Scientist: The target is ATP phosphoribosyltransferase from Agaricomycetes, possibly just one domain of it, and the binder is a nanobody.

The target sequence is: MSLARYKLVFFSPVSSTRGILEHLFTTFPAHVGKIGNYERCAFLTRGTGQFCATAGANPTIGTPGTLERVEEDRVEVLVLERIREVVATLKDVHPYEEVAYDVYKLEDY

The starting nanobody is: QVQLVESGGGLVQAGGSLRLSCAASGFAVRYHIMGWYRQAPGKQRELVAAIFNDGSTKYGDSVKGRFTISRGNAKNTVYLQMNSLSVEDTAVYYCARIKLGYGSTVSVGGVDYWGQGTQVTVSS

Predicted complex (target, then binder):
Amino acid sequence: MSLARYKLVFFSPVSSTRGILEHLFTTFPAHVGKIGNYERCAFLTRGTGQFCATAGANPTIGTPGTLERVEEDRVEVLVLERIREVVATLKDVHPYEEVAYDVYKLEDY
Amino acid sequence: QVQLVESGGGLVQAGGSLRLSCAASGFAVRYHIMGWYRQAPGKQRELVAAIFNDGSTKYGDSVKGRFTISRGNAKNTVYLQMNSLSVEDTAVYYCARIKLGYGSTVSVGGVDYWGQGTQVTVSS
């Protein structure tokens, strides 16, 4: 039986990554980070994110028009089915009002 | 459905203390940035205290050293301990769930859910 498989990639401030993953794994234990007999699987890469806020952005950081740089984690996690629910939960628990993420649908080999 | 229900407000003498509670439902407070705001008559709502996912805290300048925000994850509740109260602390206090602007780590952003508020009145 073939389940739909997705790679969810999202970006998180370093202080929030553990909490976000814990919530996703707890909410979707059979679907997020489940690889055979291994659970809570994810891959994390520490890096530098950059952005330039525009008019209408929340004014809590940065001057519009200025390139900002922040330390963050790039998180990759396998999702089996339920991707719409998983993304909604990510957006709810993520500390940012605008969440940087991508979903890739995976081929089944 | 997210709900935030404040309690613990009331009348207190200057120099006294109060402890506010905010019971949350529909989400787990441990995964979110939570805060307390207040609004005095004729003034804008202002941040009093925030507690971040990692347990770190931020305070408004006028309450620093006197107020302490904390949370009880098992009870899904956020607290504000208010000591050495003065008449200037008279306000409606609101529990809030907070989101940040992208990249922010030092200031709180917008509020996505507000409580109904609890009145704190400090008499001289």

Numbering runs sequentially along each chain, without an antibody scheme. What is the site like?

Colleague: It combines helices, strands and loops. In the nanobody's first binding loop, CDR1, R30 forms a salt bridge with target E22, while Y31 and H32 rest against helical residues. In CDR3, binder R97 pairs with target D92, and K99 through S104 run past the target's H94–E97 loop toward its F51 and I61. The structures and outcomes are all predictions, with no measurements behind them.

Scientist: What does the first trial, L100→M + Y102→F, do to the nanobody?

Colleague: It scores below the starting design. Binder L100 originally makes backbone hydrogen bonds with target P95 and E97, and Y102 hydrogen-bonds to target E72. Phenylalanine lacks the hydroxyl for that bond, but the variant has no reliable pose, and neither substitution can be blamed separately.

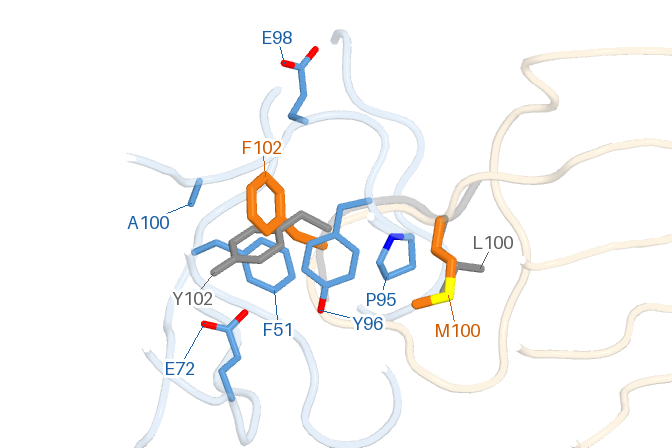
L100→M + Y102→F near target F51, E72, P95 and Y96, with old side chains gray, new ones orange and target residues blue. Each close-up shows one of several predicted models, with close polar atoms joined by dashes; a bond that most other predictions lack is treated as absent in the text.

Scientist: What about G101→H in CDR3?

Colleague: The predicted effect is negative. The glycine only grazes target N58, Y96 and E97. Histidine adds bulk and restricts the backbone, which may not suit this design, though the modelled complex is too uncertain to tell.

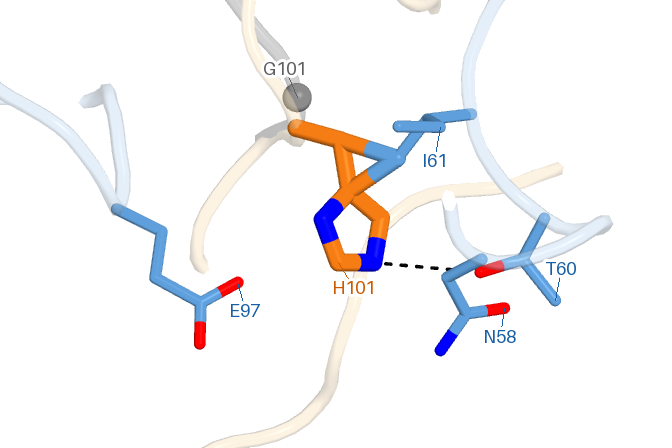
G101→H beside target N58, T60, I61 and E97.

Scientist: And L100→W + S104→Y?

Colleague: That pair scores far below the start. Binder L100 lies against target Y96, and S104 against target I61. Two large aromatic rings might crowd these surfaces, but no dependable placement emerges to show whether either does.

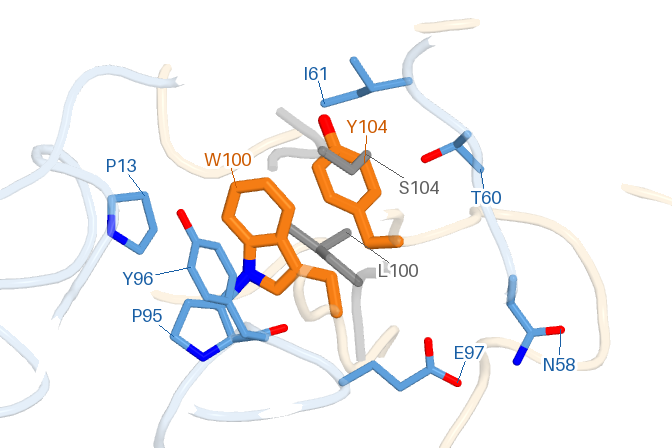
L100→W + S104→Y with target I61, P95, Y96 and E97.

Scientist: How does K99→I fare?

Colleague: It is predicted to impair binding severely. The lysine hydrogen-bonds to the backbone of target D92 and H94 and lies along Y96 and E97. The variant cannot be placed confidently, but a short, branched hydrocarbon presumably cannot replace a long side chain whose amino group donates to backbone carbonyls.

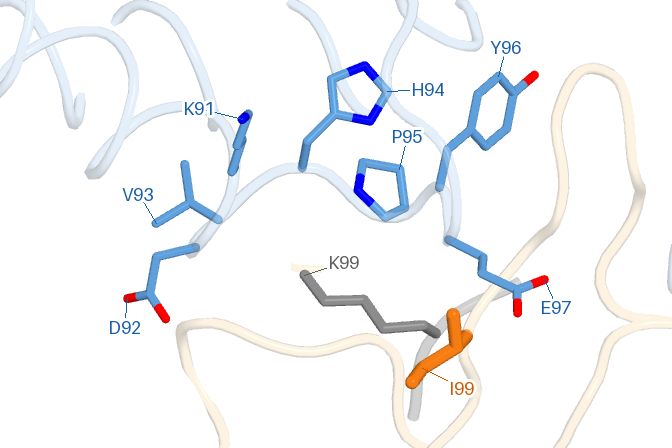
K99→I alongside target residues K91 through E97.

Scientist: What happens with Y102→V?

Colleague: It is predicted to be harmful. Tyrosine fits its ring against target F51 and Y96 while offering its hydroxyl to E72. Valine has neither feature, a plausible explanation, although its own contacts remain unresolved.

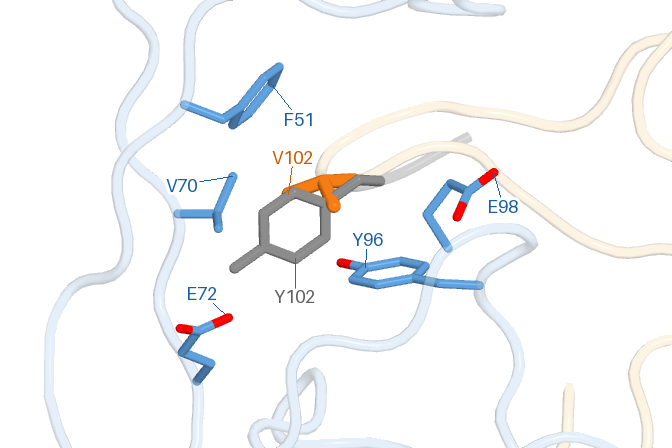
Y102→V near target F51, E72 and Y96.

Scientist: What does F52→N do in CDR2?

Colleague: It scores above the start and becomes the best design so far. Neither residue makes steady contact with the target, so the contacts do not explain the gain. Binder N52 is carried forward.

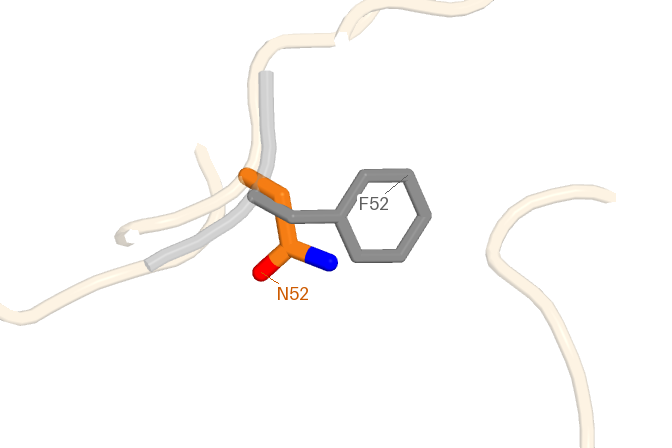
F52→N, with no target residue close enough to draw.

Scientist: On that background, how does Y31→F in CDR1 compare?

Colleague: It scores below the best design so far. Phenylalanine still touches target E22, H23 and V93, but loses tyrosine's contact with G19. Only the hydroxyl is removed, so its reach or polarity probably suits this partly polar helical surface.

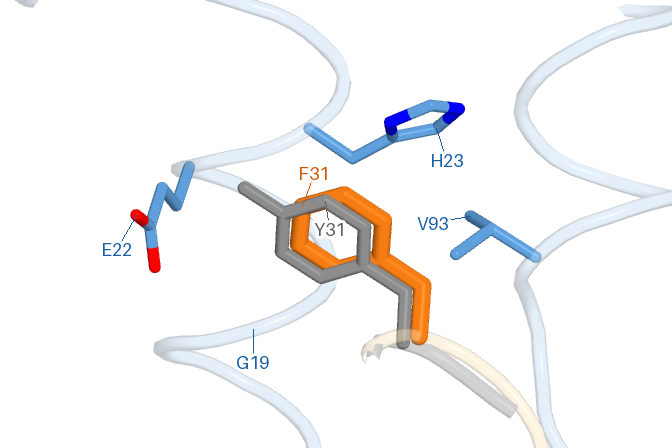
Y31→F with target G19, E22, H23 and V93.

Scientist: And next door, H32→Y?

Colleague: This is predicted to improve binding, and it is kept. Histidine hydrogen-bonds to the backbone of target D92 and touches V93. Tyrosine hydrogen-bonds to D92 and nestles against both residues, while binder K99 gains a bond to the backbone of target K91. The longer side chain may seat this region more snugly.

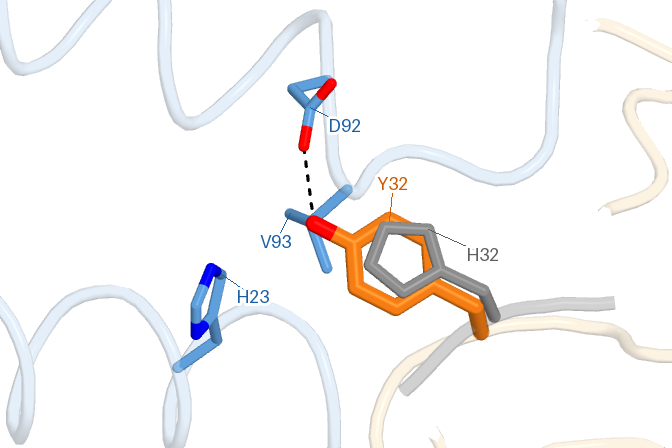
H32→Y beside target H23, D92 and V93.

Scientist: What comes of K99→L?

Colleague: The predicted effect is strongly negative, and no trustworthy pose results. Lysine now bonds to the backbone of target K91, D92 and H94 and contacts P95, Y96 and E97. Leucine, like isoleucine, has no side-chain donor, suggesting that hydrophobic packing alone is insufficient here.

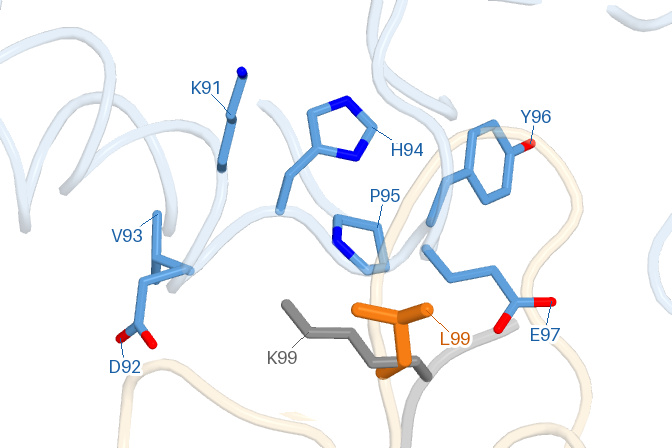
K99→L laid onto the earlier design's pose, with target K91 through E97.

Scientist: How about Y31→A?

Colleague: It is predicted to impair binding. In the best design so far, the tyrosine leans on target E22 and H23, whereas alanine makes no lasting contact. A methyl group seems too short to reach that helix.

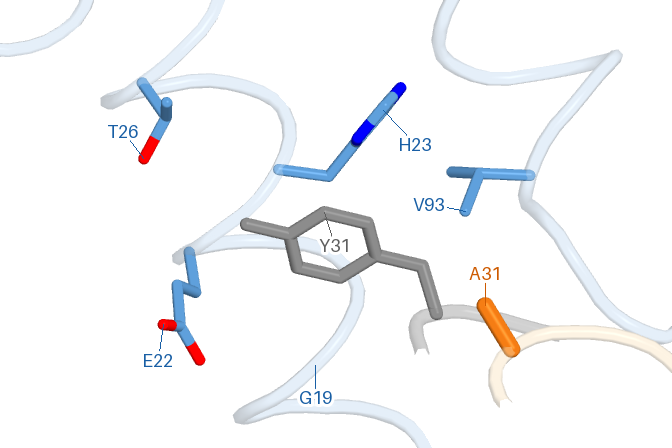
Y31→A near target G19, E22, H23 and V93.

Scientist: What about Y32→H + L100→A?

Colleague: Together they score far below the best design so far. Histidine still touches target V93 but loses the bond and packing with D92. Alanine preserves the backbone bonds to target P95 and E97 and the contact with Y96. Elsewhere, binder Y31 loses target E22 and H23, while binder N53 gains hydrogen bonds to target S15 and S16. The CDR1 losses may matter most, but this trial cannot separate the substitutions.

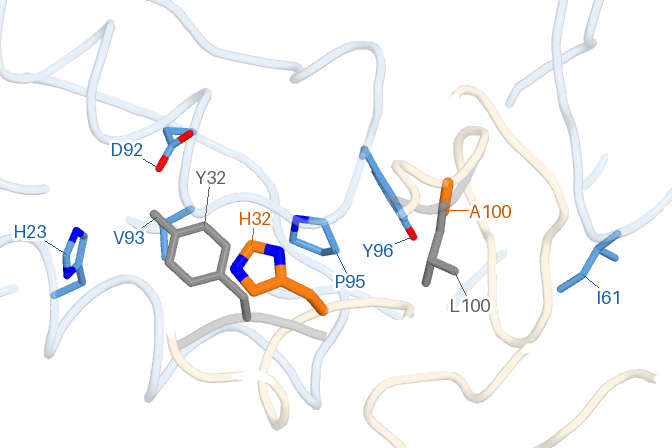
Y32→H + L100→A with target D92, V93, P95 and Y96.

Scientist: And Y31→S?

Colleague: It is predicted to be very harmful. The ring that meets target E22 and H23 is gone, and the nanobody's placement becomes uncertain. Taken with phenylalanine and alanine, serine suggests that this position prefers ring and hydroxyl together.

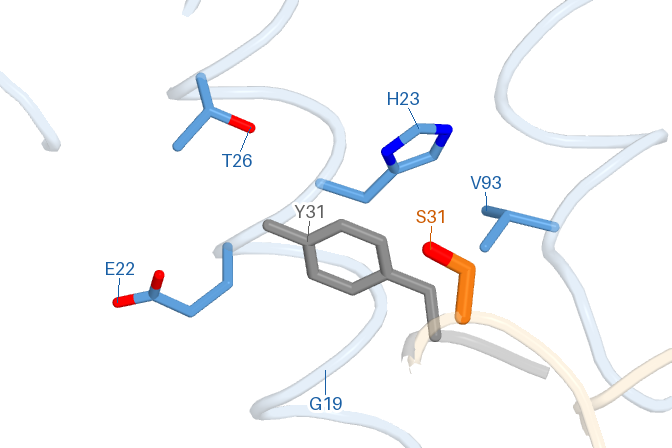
Y31→S laid onto the earlier design's pose, near target G19, E22, H23 and V93.

Scientist: What does Y32→S give?

Colleague: It scores far below the best design so far. Tyrosine bonds to target D92 and covers both D92 and V93, whereas serine hardly reaches D92. A hydroxyl apparently does little here without the ring to position it and supply packing.

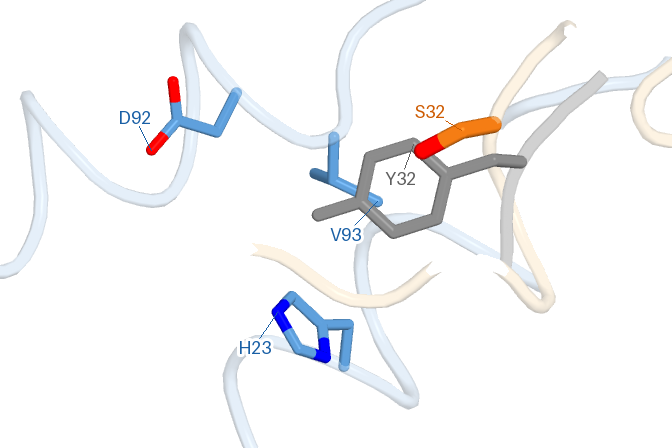
Y32→S beside target H23, D92 and V93.

Scientist: How does L100→D turn out?

Colleague: Its predicted effect is strongly negative. Leucine's backbone pairs with target P95 and E97, and it rests on Y96. Aspartate could in principle make the same backbone bonds, so the cost may come from burying a charge or approaching the acidic target E97. Without a credible pose, that remains conjecture.

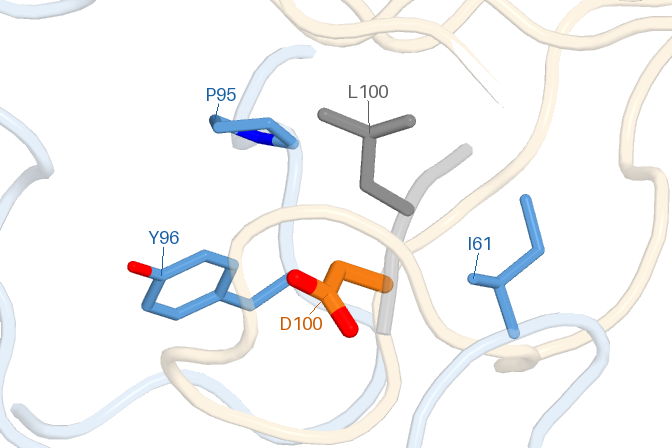
L100→D near target I61, P95 and Y96.

Scientist: What about A28→P + G101→H?

Colleague: The pair is predicted to be helpful, and both are carried forward. In CDR1, proline meets target H23, where alanine has no steady contact. In CDR3, histidine settles against target T60 and I61, where glycine only brushes I61 and Y96. Added packing could explain the gain. However, G101→H alone scores below the starting design, so proline or the intervening substitutions may matter, and neither member gets sole credit.

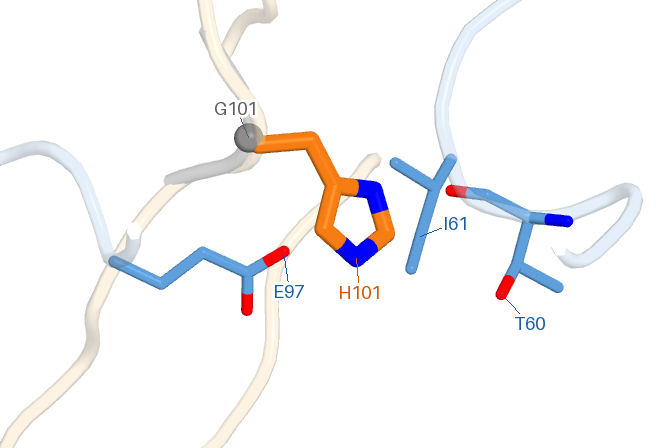
G101→H with target T60, I61 and E97.

Scientist: What does Y32→H alone do in this design?

Colleague: It is predicted to impair binding greatly. Histidine again retains target V93 but gives up the bond and packing with D92, and a new contact between binder Y31 and target V93 does not compensate. With the substitution isolated, the case for tyrosine's fit against target D92 is stronger.

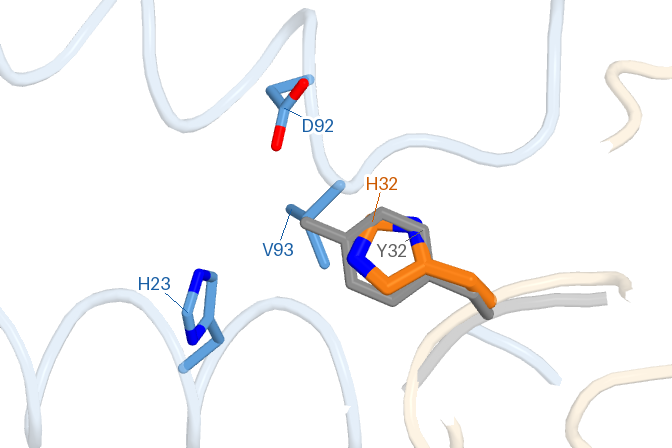
Y32→H near target H23, D92 and V93.

Scientist: And N53→D + K58→N in CDR2?

Colleague: This scores above the best design so far, so both stay. Binder N53 only skims target S15 and S16, while aspartate hydrogen-bonds to S16. A carboxylate is a good acceptor for serine, making that a plausible contribution. Binder position 58 has no stable target contact before or after, but an indirect effect cannot be excluded.

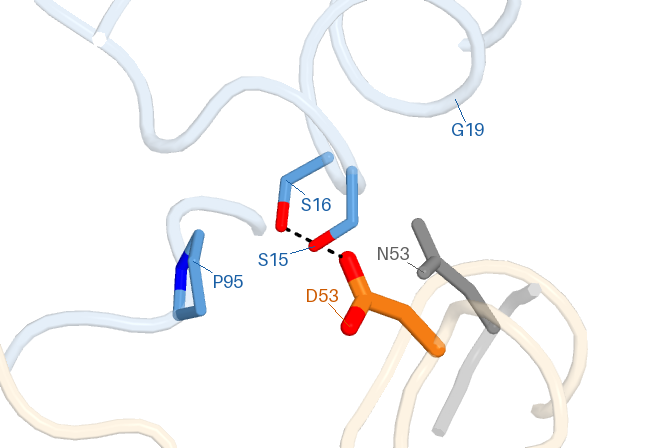
N53→D with target S15, S16, G19 and P95.

Scientist: How does V106→T + S107→E in CDR3 compare?

Colleague: It is predicted to be harmless, scoring about the same, and is not carried forward. Neither valine nor threonine steadily engages the target. Glutamate hydrogen-bonds to and lies against target T60, whereas serine only grazes T60 and I61. The cost of desolvating and ordering a flexible, charged side chain may offset the new bond.

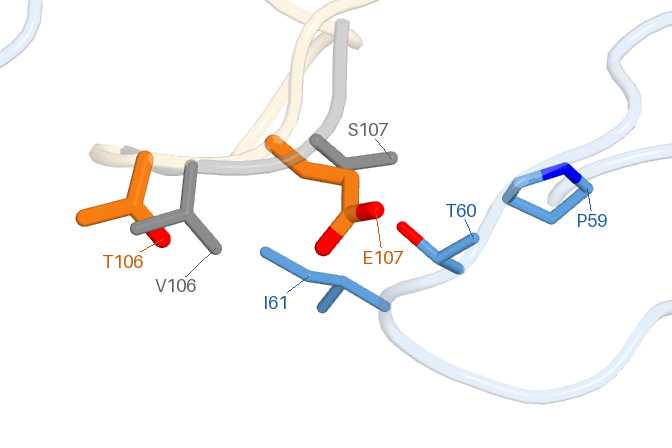
V106→T + S107→E near target P59, T60 and I61.

Scientist: What happens with Y102→A + G103→T?

Colleague: The pair is predicted to be very harmful. Alanine loses the bond to target E72 and scarcely reaches F51 and Y96. Threonine touches target F51, but glycine's backbone bond to target Y96 disappears. Binder Y31 gains a hydrogen bond to target E22 without rescuing the result. Both the missing ring and a less flexible backbone could contribute.

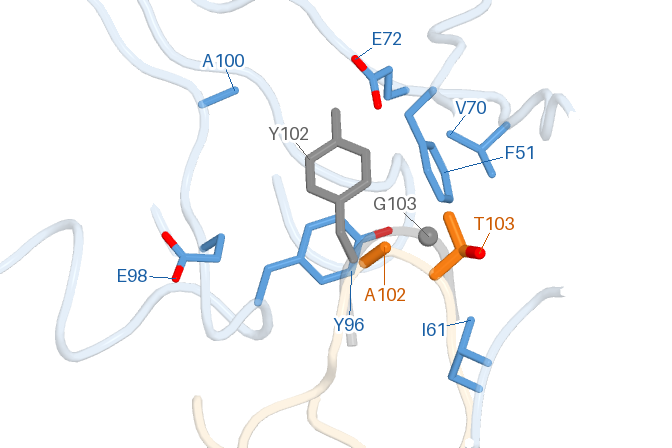
Y102→A + G103→T with target F51, I61, E72 and Y96.

Scientist: Which design is best overall?

Colleague: The one carrying A28→P + H32→Y + F52→N + N53→D + K58→N + G101→H. It scores far above the start, and its interface is predicted with confidence.

Its sequence is: QVQLVESGGGLVQAGGSLRLSCAASGFPVRYYIMGWYRQAPGKQRELVAAINDDGSTNYGDSVKGRFTISRGNAKNTVYLQMNSLSVEDTAVYYCARIKLHYGSTVSVGGVDYWGQGTQVTVSS

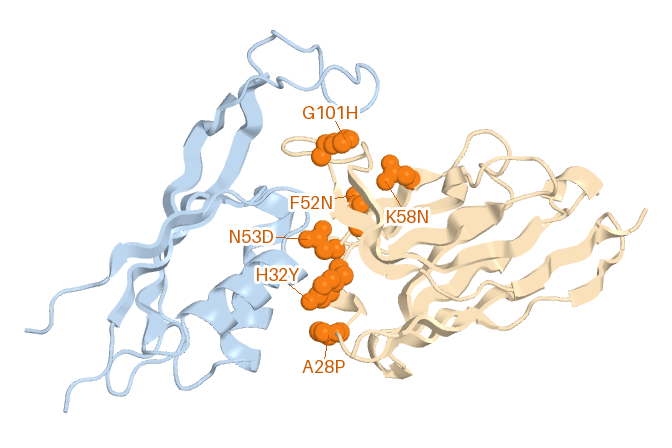
The whole final complex, with the target pale blue, the binder pale orange and side chains that differ from the start as orange spheres.

Scientist: So what does this target want from a binder?

Colleague: The predictions favor a close grip on target K91 through E97. Binder K99 supplies a long hydrogen-bond donor for that backbone, Y32 fits against target D92 and V93, and R97 forms a salt bridge with target D92, although binder D112 puts a like charge nearby. Binder L100 and G103 add backbone hydrogen bonds. On either side, the predictions prefer tyrosines: Y31 against the target's G19, E22 and H23, and Y102 against its F51, Y96 and E72.

Around the edges, they favor binder P28 with H101, and D53 with N58, each supported only as a pair, plus N52 for reasons the contacts do not reveal. They argue against aliphatic replacements for binder K99, aspartate at 100, smaller residues in place of the three tyrosines, and bulky aromatics at 100 and 104 together.